# Side-chain changes in a minibinder against an Aromia moschata gag domain

The binder covers a largely helical surface of a retrotransposon gag domain-containing protein from Aromia moschata. Leucine, isoleucine, valine and tyrosine side chains lie there among charged residues and glutamines, facing the two helices of a 94-residue minibinder.

Target sequence, possibly one domain of the protein: MERKLEDTKRQVQREILENIERLGDQLHRQALQILQSIPEEQQNDYNRITEALEIRYGHKYHQVYQSQVKSRQQRTNESLQEYEADIERLIHLAYLQAPKEFLEQIGIQTFIDGLLDTEMQLALRFGRHAKISDALEAALEFKAAKEAL

Starting binder: SEEKEAIKKEIEEKEAELLAKAAVNKEVVGELLDAMDEFVAVAQNKSMDRKDRMARLKELAEKELELGDDIADRALDQLDIINQLDELEEELNA

Predicted complex (target, then binder):
Amino acid sequence: MERKLEDTKRQVQREILENIERLGDQLHRQALQILQSIPEEQQNDYNRITEALEIRYGHKYHQVYQSQVKSRQQRTNESLQEYEADIERLIHLAYLQAPKEFLEQIGIQTFIDGLLDTEMQLALRFGRHAKISDALEAALEFKAAKEAL
Amino acid sequence: SEEKEAIKKEIEEKEAELLAKAAVNKEVVGELLDAMDEFVAVAQNKSMDRKDRMARLKELAEKELELGDDIADRALDQLDIINQLDELEEELNA
């Protein structure tokens, strides 16, 4: 029951992201096919249409990735490195063109807030981290120290 | 206990809701892909009057925007149900 529910949740999440990527790819192919099929003097009308589609799709799907960032938690079978890498991927998709400092602060907050080990989470909240890689390093040091005990 | 059985029942109902919404979303994605295919076909239809062709392409583009927004809204709804399931699981195991 619980494993089936977790599989269901992960499959639905994967399908959402796969659909977003597939539709973006298809929109790009649509634009390319039109350029290949339409005489150059007519292409401006089509280019305006496809540009409007690409802008609107990008804006709306950032909101989906932002929701993913807000809900991201480390999984029981997920390493700290895998968890951190996925947060970096999600944040760049959620906040295109955002300043580097903003992305690092959101990344650090997301990483710490979603840690499975609550003792590790508490320890990292008292640290000062300039980059998400600093938080990952601290988490790995905490893990190594805890395992030595 | 009666409390844990009520939570388990709510989880089952939310999971069924999630799967149903995911299935509908797959259908909407198919509709969008069909509209994208029609857009290309209309753009390539040399027997169609150019004014009529451009008007149809704008209509299809508006449909693609509406379907895209619908798919994104449905995705957020599904993610919200997943968050509710996570909360119910925490309550069950408390």

All structures and effects described here are computed, and none has been confirmed by experiment. Every change is made in the binder, and each variant is compared with the template, the best design up to that point.

## Leucine in place of Asp73, glutamate in place of Asp86

This pair of second-helix changes is computed to be neutral, and the template stands. Asp73 only grazes target Lys60, and leucine finds no lasting partner. Glu86 preserves the salt bridge that aspartate makes with target Lys9, suggesting that either acid can serve.

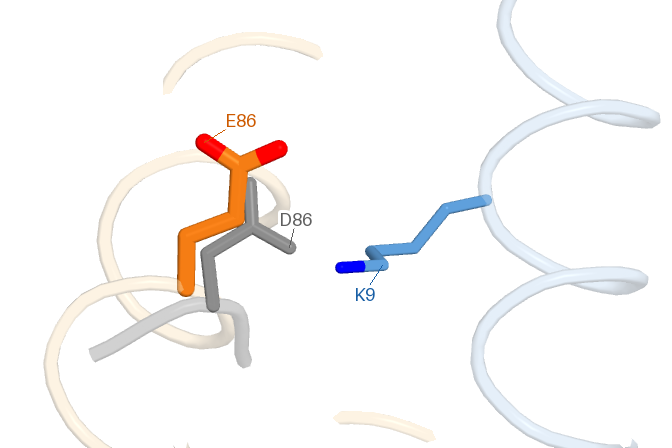
Glutamate (new, orange) in place of Asp86 (old, gray), with target Lys9 (blue). Dashes in these pictures mark polar contacts in a single prediction; only those that persist from model to model count as bonds in the text.

## Aspartate in place of Ala75, histidine in place of Glu89

Together these second-helix changes bring no predicted gain or loss, and neither is kept. Asp75 retains alanine's contact with target Ile16 but loses Val64. His89 still touches target Leu5 and adds Glu2, giving up both a salt bridge to Lys9 and a like-charge approach to Glu6. Those electrostatic effects may cancel.

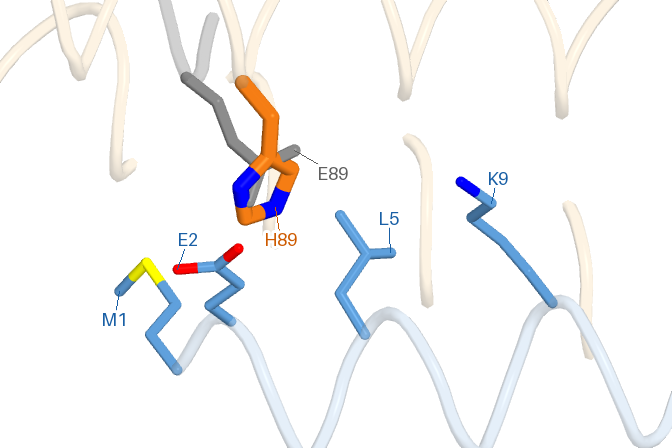
Histidine in place of Glu89, with target Met1, Glu2, Leu5 and Lys9.

## Glutamate in place of Leu18

The variant underperforms in silico and is dropped. Both side chains rest on target Val12 from the first helix, but a carboxylate is probably a poor partner for valine's hydrocarbon. Binder Glu15 and Leu19 also lose their contacts with target Thr8.

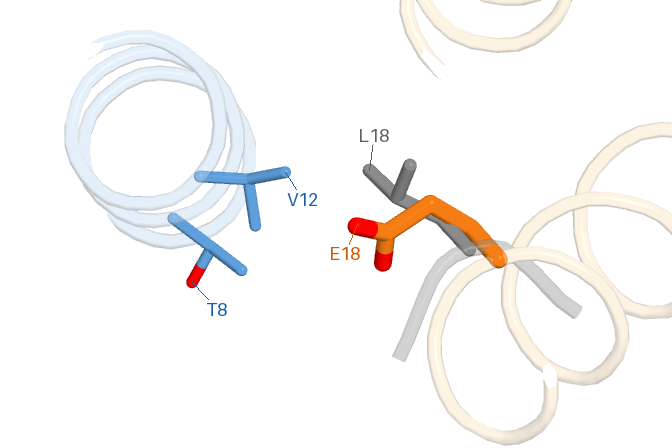
Glutamate in place of Leu18, with target Thr8 and Val12.

## Methionine in place of Ile11, phenylalanine in place of Ala72

The combination is computed to be favorable and becomes the template. Position 11, in the first helix, only brushes target Leu5 before and after. In the second helix, Ala72 touches target Lys60 and Tyr61, whereas phenylalanine spans Ile20, Tyr57, Lys60 and Val64. The ring plausibly fills a largely nonpolar space, although this variant cannot separate the two changes.

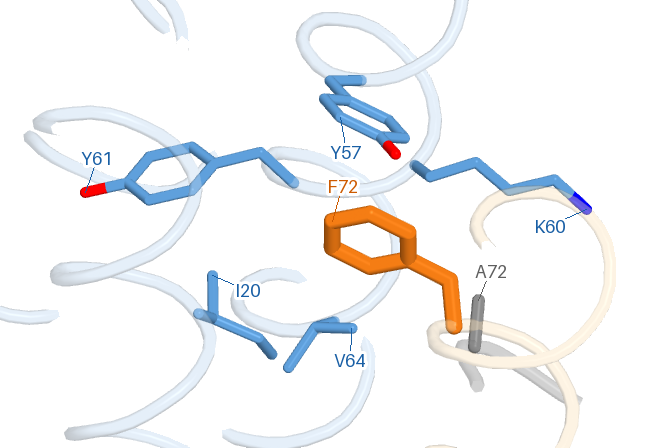
Phenylalanine in place of Ala72, with target Ile20, Tyr57, Lys60, Tyr61 and Val64.

## Glutamine in place of Met54

A predicted loss follows, so methionine stays. Either residue, early in the second helix, packs against target Tyr46 and shares a backbone hydrogen bond with it. The contacts do not explain the result, though a polar amide may suit the aromatic ring less well.

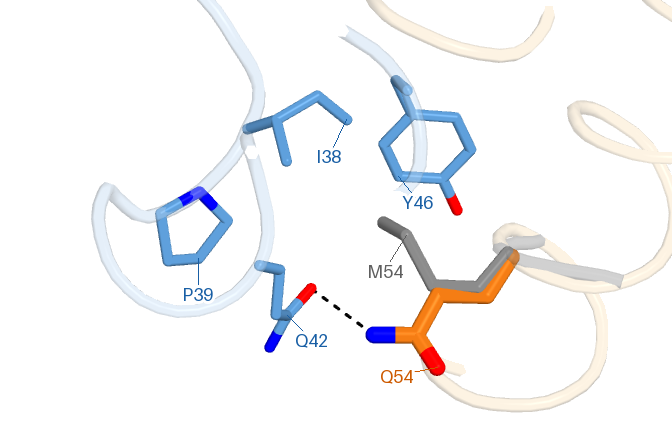
Glutamine in place of Met54, with target Ile38, Pro39, Gln42 and Tyr46.

## Leucine in place of Phe72

Leucine is computed to be unfavorable, and phenylalanine remains. The smaller side chain keeps target Tyr57 and Lys60 and picks up Tyr61, but no longer reaches Ile20 or Val64. Since Met11 is unchanged, this supports a contribution from the ring itself, perhaps because alanine and leucine both fall short of spanning the site.

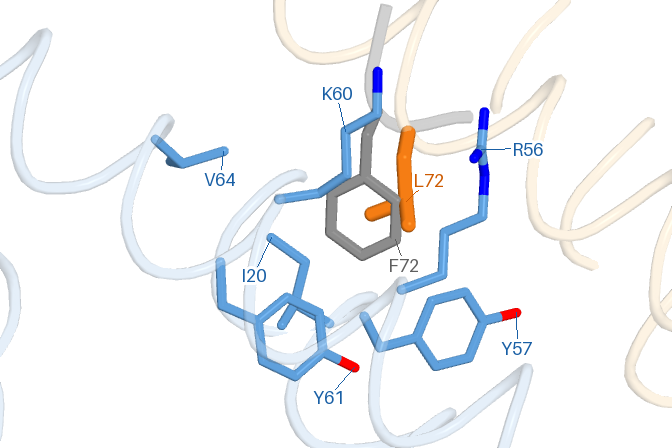
Leucine in place of Phe72, with target Ile20, Tyr57, Lys60, Tyr61 and Val64.

## Isoleucine in place of Leu79

The isomer underperforms in silico and is not retained. From the second helix, leucine contacts target Gln13, Ile16 and Gln68; isoleucine contacts Ile16 and Ser67, while binder Phe72 loses target Val64. The two are similarly hydrophobic, so branching close to the backbone probably spoils the fit.

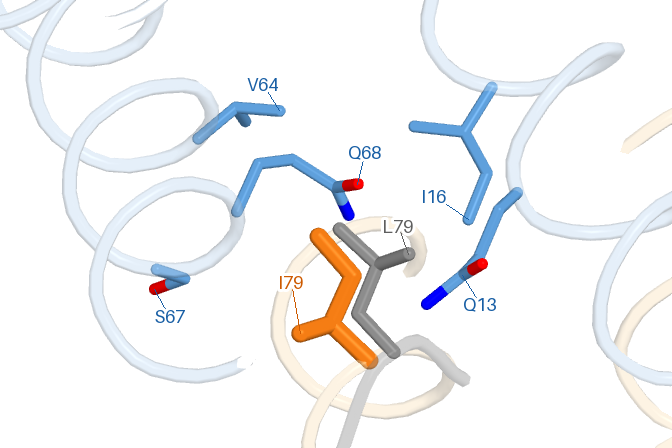
Isoleucine in place of Leu79, with target Gln13, Ile16, Ser67 and Gln68.

## Proline in place of Gly68

This change gives a predicted loss and is discarded. Glycine skims target Tyr57, and proline adds only a glancing contact with Arg56. New backbone hydrogen bonds to Arg56 appear nearby, but packing on target Val12 and Tyr46 is reduced. Proline lacks an amide hydrogen and may distort the second helix.

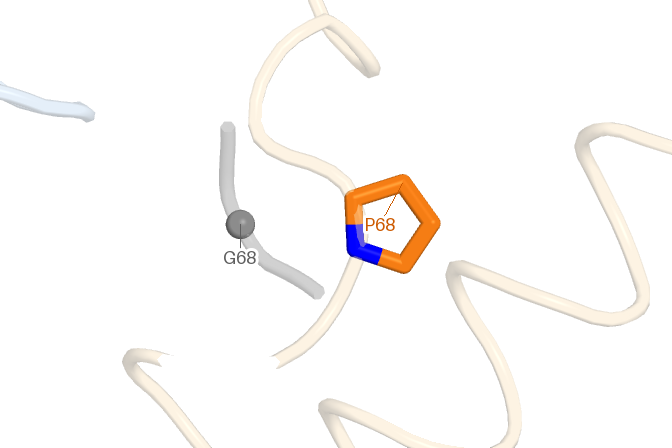
Proline in place of Gly68, with the old binder laid onto the new pose and no target residue near enough to draw.

## Methionine in place of Glu64

Methionine outperforms glutamate in silico and enters the template. This second-helix position trades a hydrogen bond to target Gln30 for packing on Leu53 and a backbone hydrogen bond with Tyr57. Binder Leu32, Ala43 and Ala61 also gain contacts with target Tyr57, Ile34 and Leu53, respectively. A flexible, nonpolar chain seems to suit these surroundings better than a charge.

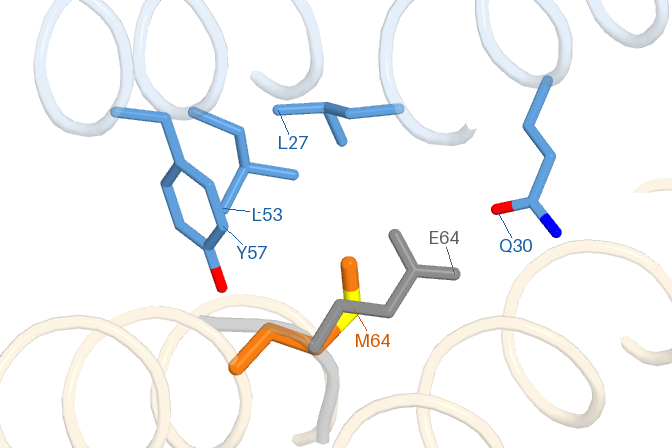
Methionine in place of Glu64, with target Leu27, Gln30, Leu53 and Tyr57.

## Leucine in place of Phe39

The smaller residue is computed to be unfavorable, leaving the template as it is. Phenylalanine extends from the first helix to target Ile34, Ile49 and Thr50, while leucine reaches only Ile34. Binder Leu32 and Met64 also lose their contacts with target Tyr57, suggesting that the ring helps seat the wider interface.

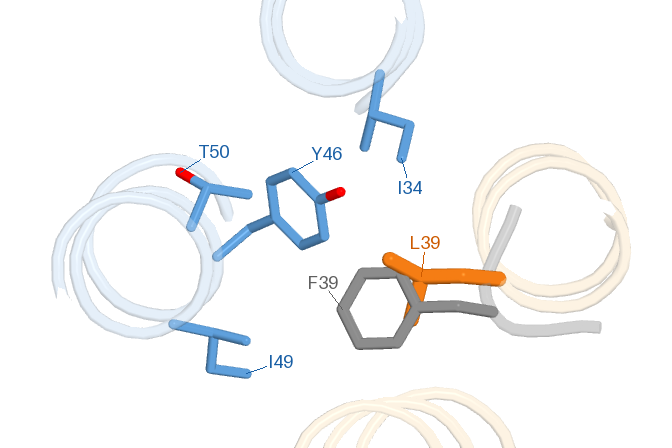
Leucine in place of Phe39, with target Ile34, Tyr46, Ile49 and Thr50.

## Glutamate in place of Asp37

In silico the longer acid is level with the template and is not adopted. Aspartate, in the first helix, lightly touches target Gln26 and Gln30, and glutamate only Gln30. Such marginal contact may explain the tolerance, although binder Leu32 and Met64 again lose target Tyr57.

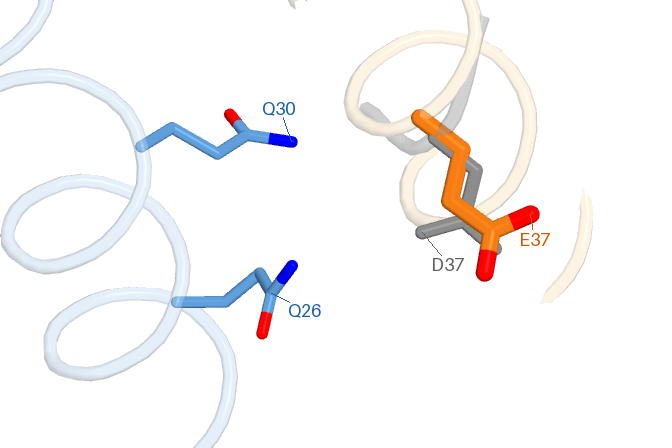
Glutamate in place of Asp37, with target Gln26 and Gln30.

## Glutamine in place of Leu57, phenylalanine in place of Met64

These second-helix changes yield a predicted loss, and both are set aside. Gln57 stays against target Tyr46 but offers a more polar surface. Phe64 keeps target Leu53 without the backbone hydrogen bond to Tyr57, and several first-helix contacts disappear. Either the added polarity or the rigid ring could be responsible.

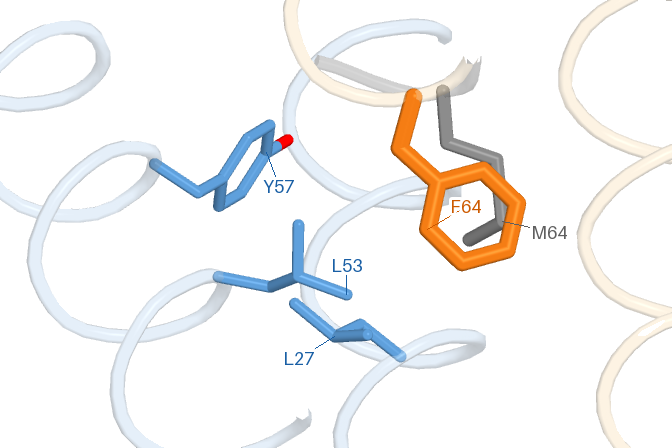
Phenylalanine in place of Met64, with target Leu27, Leu53 and Tyr57.

## Arginine in place of Lys46, valine in place of Ala75

The pair makes little computed difference and is not carried forward. In the loop between the helices, arginine repeats lysine's hydrogen bond to the backbone of target Ser37. Valine packs on target Ile16 and Val64, where alanine in this template only grazes Ile16 and Ile20, but binder Ile82 loses target Val12. Added contact need not improve a design.

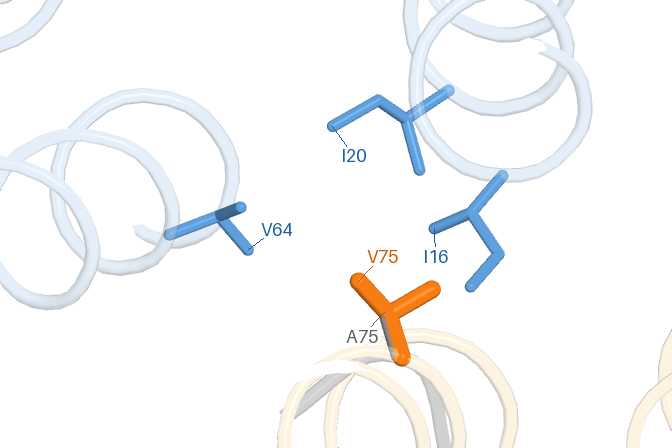
Valine in place of Ala75, with target Ile16, Ile20 and Val64.

## Lysine in place of Ala61

Lysine brings a predicted gain and joins the template. From the second helix, it keeps alanine's contact with target Leu53 and extends to Ile49. No salt bridge appears, so the benefit probably comes from its long aliphatic stem lying against nonpolar side chains.

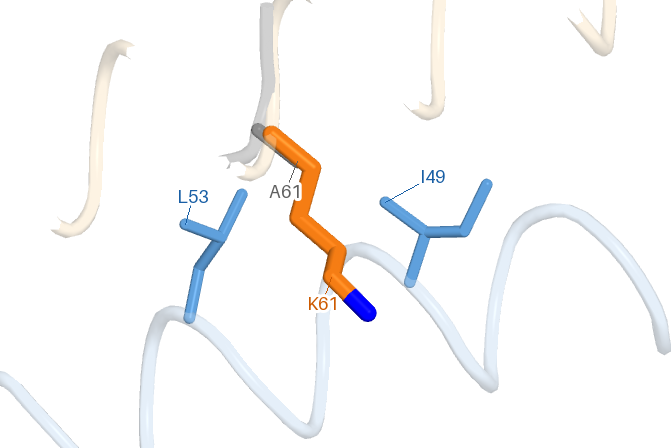
Lysine in place of Ala61, with target Ile49 and Leu53.

## Valine in place of Leu92

The computed effect is negligible, and leucine stays. Near the end of the second helix, neither residue makes sustained contact with the target, which probably accounts for the indifference.

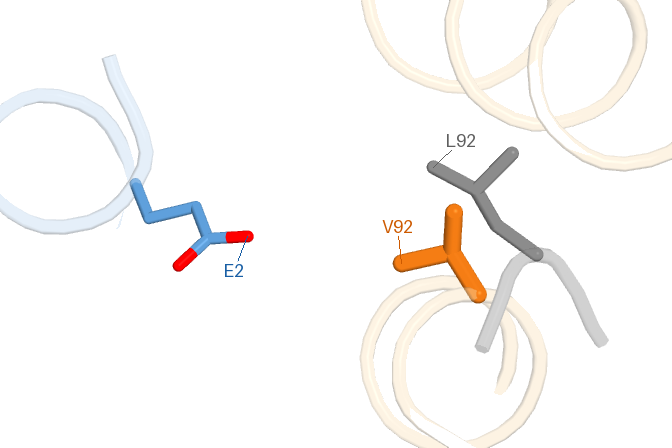
Valine in place of Leu92, with target Glu2.

## The resulting design

The best design differs from the start by Met11, Lys61, Met64 and Phe72. It far outperforms the starting binder in silico, and its interface is predicted with confidence.

Final binder: SEEKEAIKKEMEEKEAELLAKAAVNKEVVGELLDAMDEFVAVAQNKSMDRKDRMARLKELKEKMLELGDDIFDRALDQLDIINQLDELEEELNA

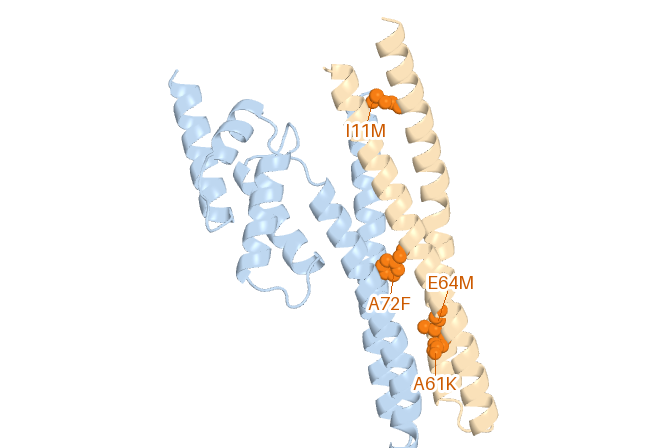
The final complex, with the target in pale blue, the binder in pale orange and the changed side chains as orange spheres.

## What this target wants from a binder

The predictions favor nonpolar packing matched in shape to each site. Phenylalanine is preferred to leucine at binder position 39, against target Ile34, Ile49 and Thr50, and at 72, between target Ile20, Tyr57 and Val64. Around target Leu53 they favor long, flexible chains: methionine at 64 and lysine at 61. Binder Leu18 suits target Val12, Met54 suits Tyr46, and Leu79 suits Ile16 and the neighboring glutamines.

Binder Val29, Leu32, Leu33 and Met36 cover target Leu23, and acids at 86 and 89 pair with target Lys9, though the variants establish no strict requirement for these. Binder positions 37, 46, 73, 75 and 92 appear tolerant of the changes tried.

The predictions disfavor a charge at 18, glutamine at 54, isoleucine at 79, proline at 68, and shrinking either phenylalanine. Glutamine at 57 and phenylalanine at 64 are disfavored together, with their separate effects unknown.